# Side-chain changes in a minibinder against tRNA 2-thiouridine synthesizing protein C

The target was tRNA 2-thiouridine synthesizing protein C from Aquificota.

Target sequence: MKVVFILKGDPFSWKAHEAFRIAIAVGMNHELTFVLIRDGVYTLTRWSPEELGVETFEKFYDVLEHVNIELVVEDASIQERGLKEADFVCQVKVKSAEEISELINSAEVVYVW

Starting binder sequence: NKKGLSLEEVARVAGSATPLARLINDAIDALFRIVEDSLRDGTPPAKLKERLEAVYREFTAGDVSDEAKKLLREIVSAVIGFYADYVANN

Predicted complex (target, then binder):
Amino acid sequence: MKVVFILKGDPFSWKAHEAFRIAIAVGMNHELTFVLIRDGVYTLTRWSPEELGVETFEKFYDVLEHVNIELVVEDASIQERGLKEADFVCQVKVKSAEEISELINSAEVVYVW
Amino acid sequence: NKKGLSLEEVARVAGSATPLARLINDAIDALFRIVEDSLRDGTPPAKLKERLEAVYREFTAGDVSDEAKKLLREIVSAVIGFYADYVANN
Repeated sequence: MKVVFILKGDPFSWKAHEAFRIAIAVGMNHELTFVLIRDGVYTLTRWSPEELGVETFEKFYDVLEHVNIELVVEDASIQERGLKEADFVCQVKVKSAEEISELINSAEVVYVW
Repeated sequence: NKKGLSLEEVARVAGSATPLARLINDAIDALFRIVEDSLRDGTPPAKLKERLEAVYREFTAGDVSDEAKKLLREIVSAVIGFYADYVANN
């Protein structure tokens, strides 16, 4: 099954944390693309430890490298925030809003966190 | 000058594309509402698990494909695991 998750919200929220847990569980048996837009891009950037509301994002980084999940960041979101690919702790693909819309249209399930 | 993704467009597509997409979206929304209420109310983990399993039963009671049941089972199980971990670490 082809699944797209979109994370747009507060990177320090319990919902952002749970979105990653669910994405890992789904990505083990399905084709998952996890798209980060707006402030959601900050979940995978290099943060100082004292800025994290929950310690747990760091534990996801190793797991994300070992599951078949495509990580996508929106070009407009990183441009507006002064971020580049090198600022991310994982390998991400940078895509335009149009390219992300094509991913959404081709997916069987889309959920916005 | 790059244009970002419209939240109105994303919400429209995510909520309405197909009966399967609607089913999974509605189920996830129900799961998170239950978790939010339970975190606020201090619901014991066993009781929360019962409520989350009820979502699975409700959303798979009709004519639902095996692949959709598998996806929803994976999601519900992850949410059950989240609450137990959250309480233990906080």

Every structure and binding outcome described here was predicted by computation, not measured.

## E36→I

The change E36→I, in helix 2 of the binder, was predicted to be severely damaging. The glutamate had rested against target W14 and formed a salt bridge with target K15. With isoleucine, the binder could not be placed reliably on the target. Losing the charge pair may have contributed, though no dependable structure showed this. The starting sequence remained the working design.

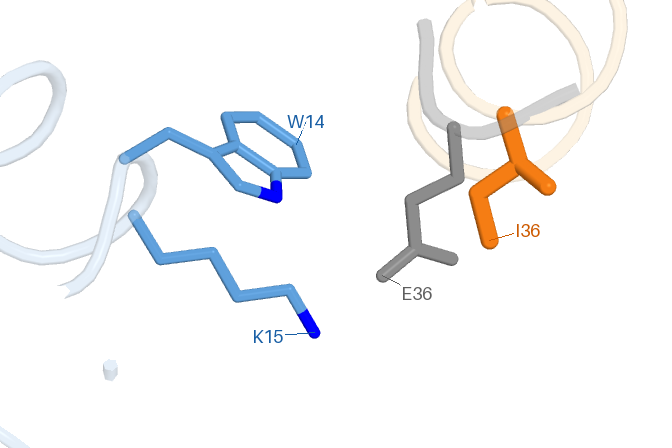
E36→I, overlaid on the earlier pose beside target W14 and K15, with the old side chain gray, the new one orange and target residues blue. Each close-up shows one of several predicted models, with close polar atoms joined by dashes; some don't hold up in repeat predictions, and the text doesn't count them.

## N25→I

The helix 2 mutant N25→I was predicted to bind far more weakly. Asparagine had touched target Y111 and hydrogen-bonded to the backbone of target V110. Isoleucine kept the tyrosine contact, but its hydrocarbon side chain could not supply the hydrogen bond, a likely reason for the decline. N25 was retained.

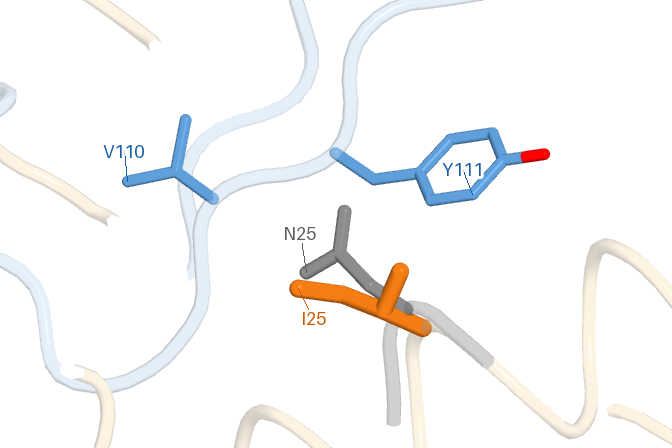
N25→I beside target V110 and Y111.

## A78→L

In helix 4, A78→L was predicted to boost binding. Alanine had reached only target I22, whereas leucine also met R21 and A25. The binder shifted as well: its L7 gained contacts with target E74, A97 and I100, while its K2 lost a salt bridge to target D75. The benefit could have come from local packing or from this repositioning. L78 entered the working design.

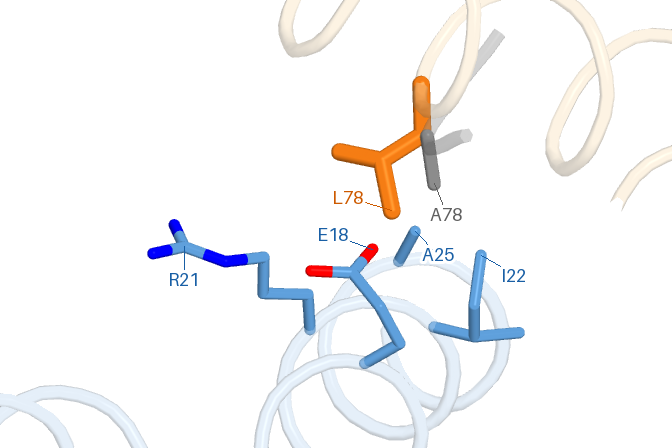
A78→L with target E18, R21, I22 and A25.

## F32→G

By the model, F32→G in helix 2 made the design much less likely to bind. The phenyl ring had lain among target W14, E18, I22 and W113, and glycine made no lasting contact. The change probably left a largely nonpolar patch uncovered, and glycine's flexibility may also have loosened the helix. The mutant was discarded.

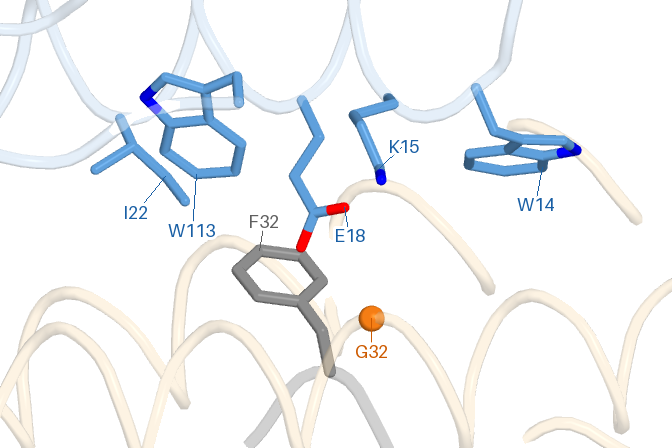
F32→G facing target W14, K15, E18, I22 and W113.

## V10→I and I28→M

Together, V10→I in helix 1 and I28→M in helix 2 were predicted to diminish binding sharply. Residue 10 exchanged target I104 for V112, and methionine added target W113 to the existing Y111 contact. The binder moved, and its L7 lost touch with target I37, E74 and A97. That displacement may have been costly, but it could not be assigned to either change alone. Neither was kept.

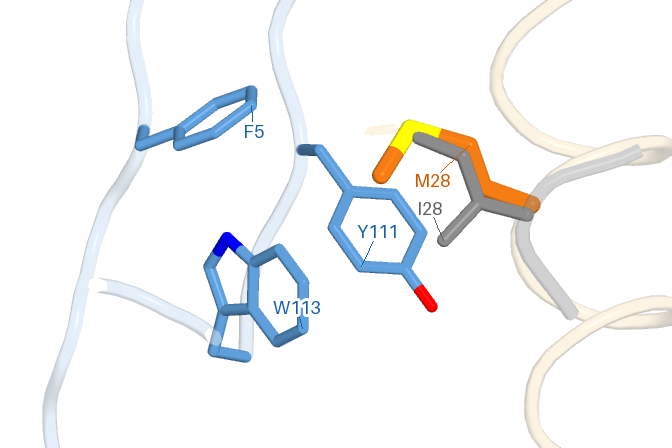
I28→M near target F5, Y111 and W113.

## R12→E and F32→A

A mutant combining R12→E in helix 1 with F32→A in helix 2 was predicted to bind more weakly. Replacing arginine removed a positive charge near target K8, and binder E8 gained a salt bridge to that lysine. However, E12 only grazed target V112, against which arginine had rested, and A32 kept just a faint contact with target E18. Lost packing plausibly outweighed the better charge arrangement, and the working design stayed as it was.

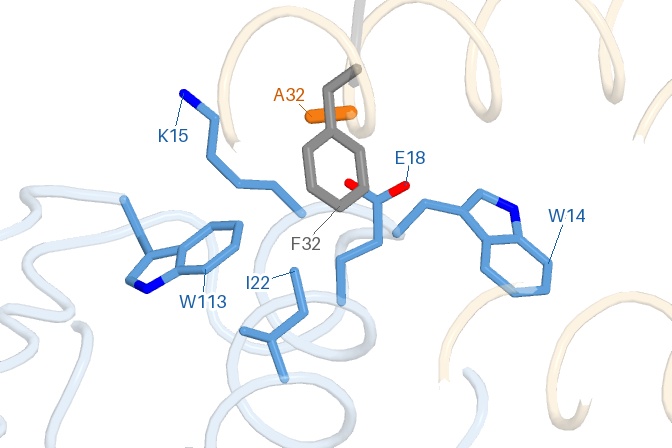
F32→A with target W14, K15, E18, I22 and W113.

## V10→Q

The helix 1 change V10→Q was predicted to be advantageous. Valine had made a nonpolar contact with target I104; glutamine instead formed a hydrogen bond with target S101. Its longer side chain, ending in an amide, apparently suited a position within reach of the serine. Q10 joined L78 in the working design.

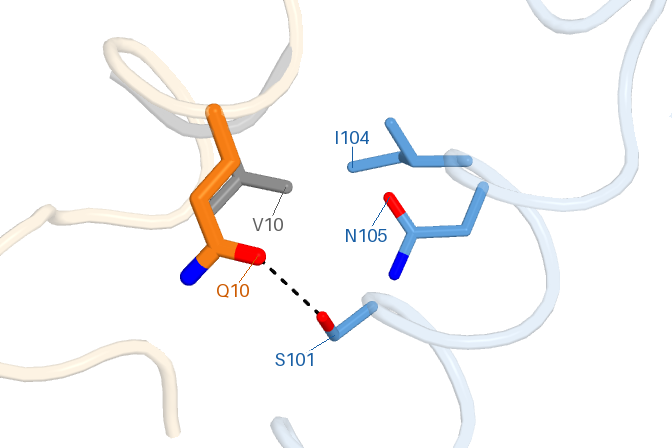
V10→Q alongside target S101, I104 and N105.

## L78→A

Restoring alanine in helix 4 with L78→A was predicted to be tolerated, leaving binding about the same. Residue 78 gave up target R21 and A25 but kept I22, and binder Y83 lost its hydrogen bond to target E18. Meanwhile, binder I28, V79 and F82 gained contacts with target W113, I22 and E18, respectively, which may have compensated. Leucine's earlier advantage thus seemed to depend on the surrounding sequence. The working design kept L78.

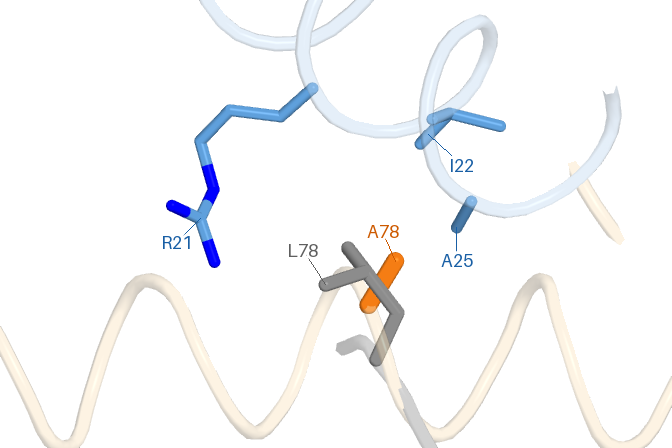
L78→A opposite target R21, I22 and A25.

## S77→D

Predicted binding was essentially unchanged by S77→D in helix 4. Neither serine nor aspartate made a persistent contact with the target, so the added charge presumably had little to attract or repel there. The change was not adopted.

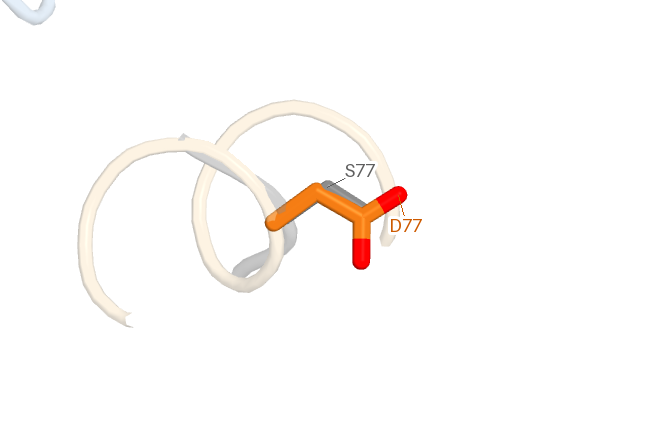
S77→D, with no target residue close enough to be drawn.

## L7→N

In helix 1, L7→N was predicted to diminish binding. Leucine had nestled among target I37, E74, A97, I100 and S101. Asparagine hydrogen-bonded to the backbone of A97 but stayed in contact with only A97 and I100. The new bond apparently did not repay the loss of nonpolar packing, and L7 was retained.

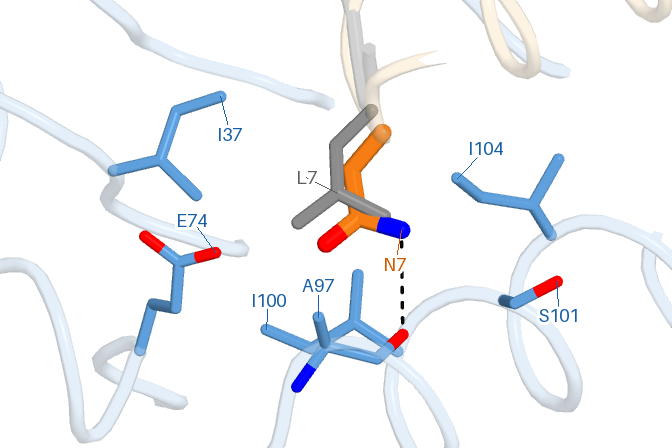
L7→N among target I37, E74, A97, I100, S101 and I104.

## L7→F

At the same position, L7→F was predicted to be strongly damaging. Although larger than leucine, phenylalanine touched only target E74, A97 and I100, losing I37 and S101. Binder A11 also parted from target I6. A flat, rigid ring probably fitted this site less well than a branched chain, suggesting that hydrophobicity alone was insufficient. Leucine again stayed.

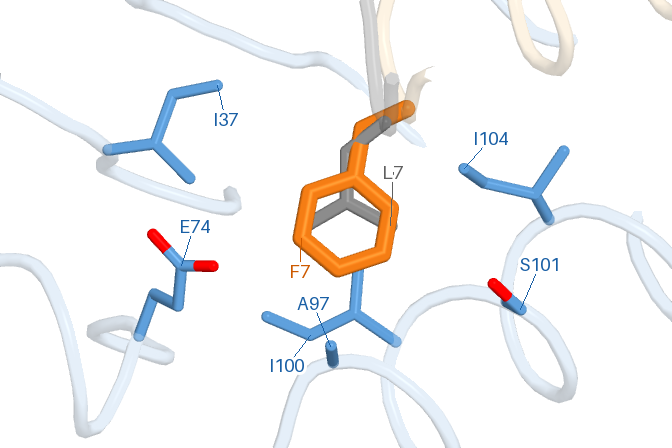
L7→F with target I37, E74, A97, I100, S101 and I104.

## K2→F and F32→L

With K2→F in the N-terminal loop and F32→L in helix 2, the binder was predicted to bind more tightly. K2 had no stable target partner in the working design, whereas F2 lay against target I104 and N105. L32 relinquished target E18 and I22 but held on to W14 and W113. The loop may have added useful packing while leucine covered enough of the tryptophans, although neither change was tested alone. Both were carried forward.

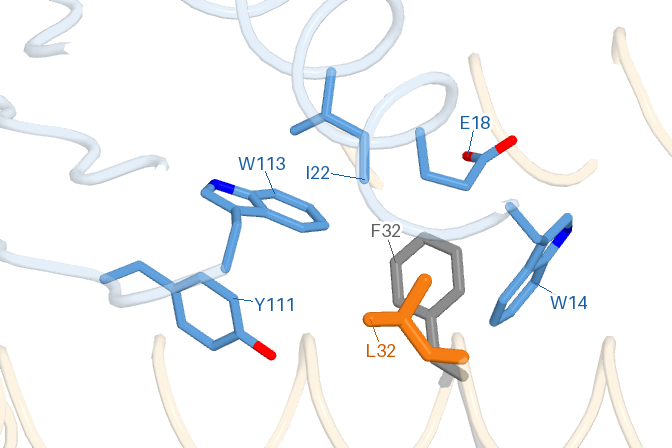
F32→L near target W14, E18, I22, Y111 and W113.

## I28→W

The helix 2 mutant I28→W was far less likely to bind, by the model. Isoleucine had touched target Y111, and tryptophan reached I22 and W113 as well. In helix 4, however, binder K70 and E74 lost packing against target N29, and binder L71 against target H30. The bulky indole may have gained its contacts at the expense of that helix. I28 was kept.

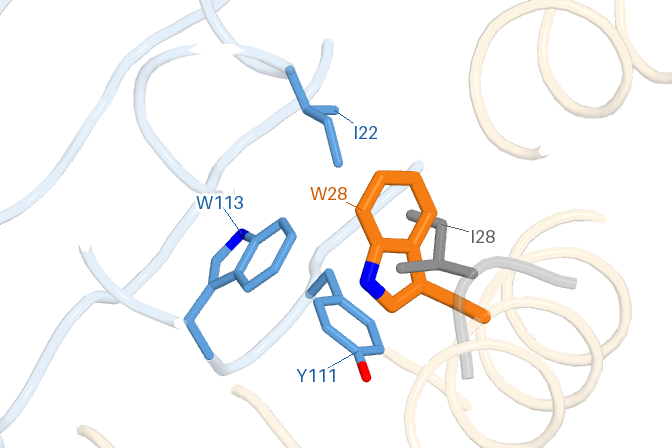
I28→W beside target I22, Y111 and W113.

## A11→M and I28→R

Pairing A11→M in helix 1 with I28→R in helix 2 was predicted to be highly damaging. A11 had sat against target I6, and I28 against target Y111. The mutant gave no trustworthy bound arrangement, so its contacts could not explain the result. Crowding at position 11 and burial of a charge at position 28 were both possible causes. The pair was rejected.

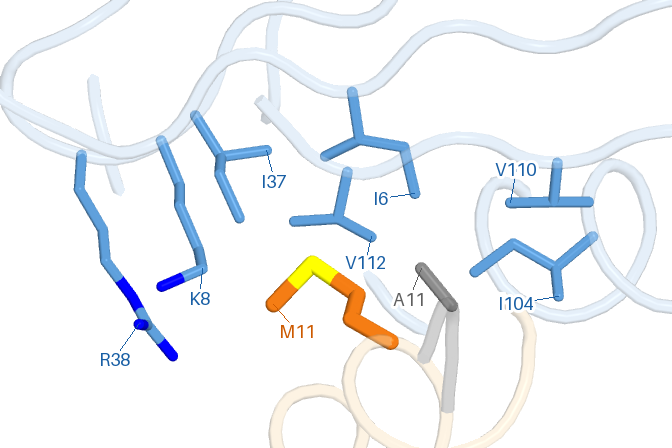
A11→M with target I6, K8, I37, R38, I104, V110 and V112.

## L7→W and I28→V

The mutant carrying L7→W in helix 1 and I28→V in helix 2 was predicted to bind much more weakly. Tryptophan extended to target I6 and I104 and hydrogen-bonded to target E74, while valine preserved the contact with target Y111. Yet binder E8 and A11 lost their packing against target K8 and I6, respectively. The large ring may have disturbed the seating of helix 1, though the shorter valine could also have contributed. Neither change was adopted.

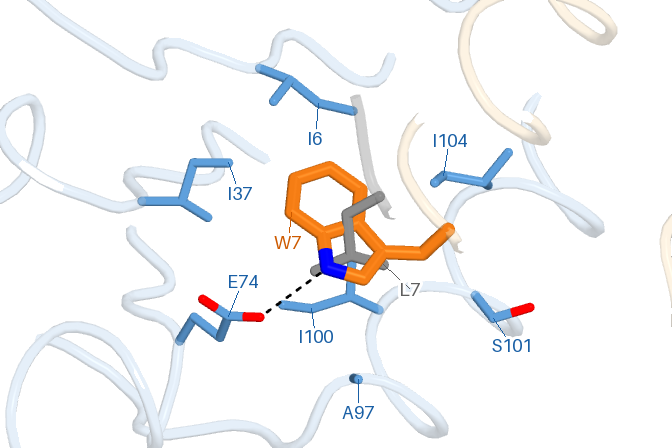
L7→W amid target I6, I37, E74, A97, I100, S101 and I104.

## L78→F

The helix 4 change L78→F was predicted to be roughly neutral. Phenylalanine maintained contact with target R21 and A25 but not I22, and binder V35 separated from target W14. Together with the alanine reversion, this suggested that position 78 accepted nonpolar side chains of quite different sizes. Leucine remained in place.

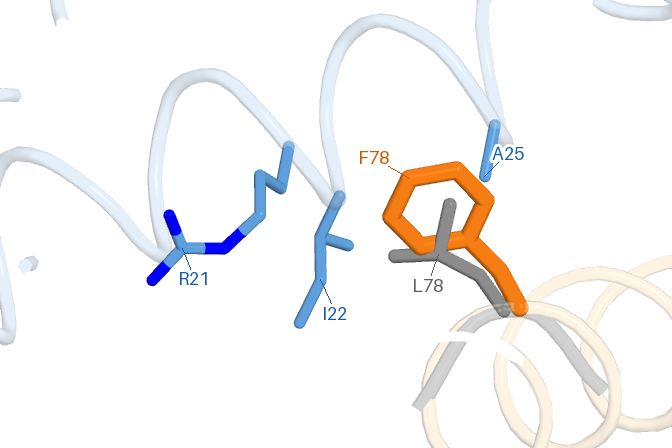
L78→F facing target R21, I22 and A25.

## The design with K2→F, V10→Q, F32→L and A78→L

The best design of the series carried K2→F, V10→Q, F32→L and A78→L. It was predicted to bind far more tightly than the starting binder, and its interface was modelled with confidence.

Final binder sequence: NFKGLSLEEQARVAGSATPLARLINDAIDALLRIVEDSLRDGTPPAKLKERLEAVYREFTAGDVSDEAKKLLREIVSLVIGFYADYVANN

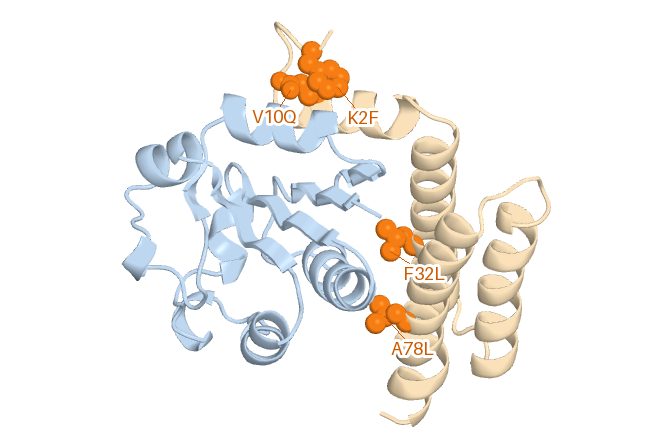
The whole final complex, with the target pale blue, the binder pale orange and side chains that differ from the start shown as orange spheres.

## What the predictions favored

In binder helix 1, the predictions favored leucine at position 7, against target I37, A97 and I100, and glutamine at position 10, hydrogen-bonded to target S101. In helix 2, they favored N25 for its bond to the target backbone, a medium-sized nonpolar residue at 28 against target Y111, a substantial hydrophobic residue at 32 against target W14 and W113, and glutamate over isoleucine at 36. Phenylalanine at 2 and leucine at 32 were favored as a pair.

Helix 4 supplied further contacts, including nonpolar packing from binder L71 and I75 and hydrogen bonds from binder E67, E74 and Y83, although these positions were not varied. Position 78 accepted alanine, leucine or phenylalanine, depending on context, and position 77 tolerated aspartate.

The predictions argued against replacing binder N25 or E36 with isoleucine, stripping the side chain from position 32, placing asparagine or an aromatic ring at 7, or introducing tryptophan at 28. Overall, they favored side chains that fitted their own site while leaving the rest of the interface well seated.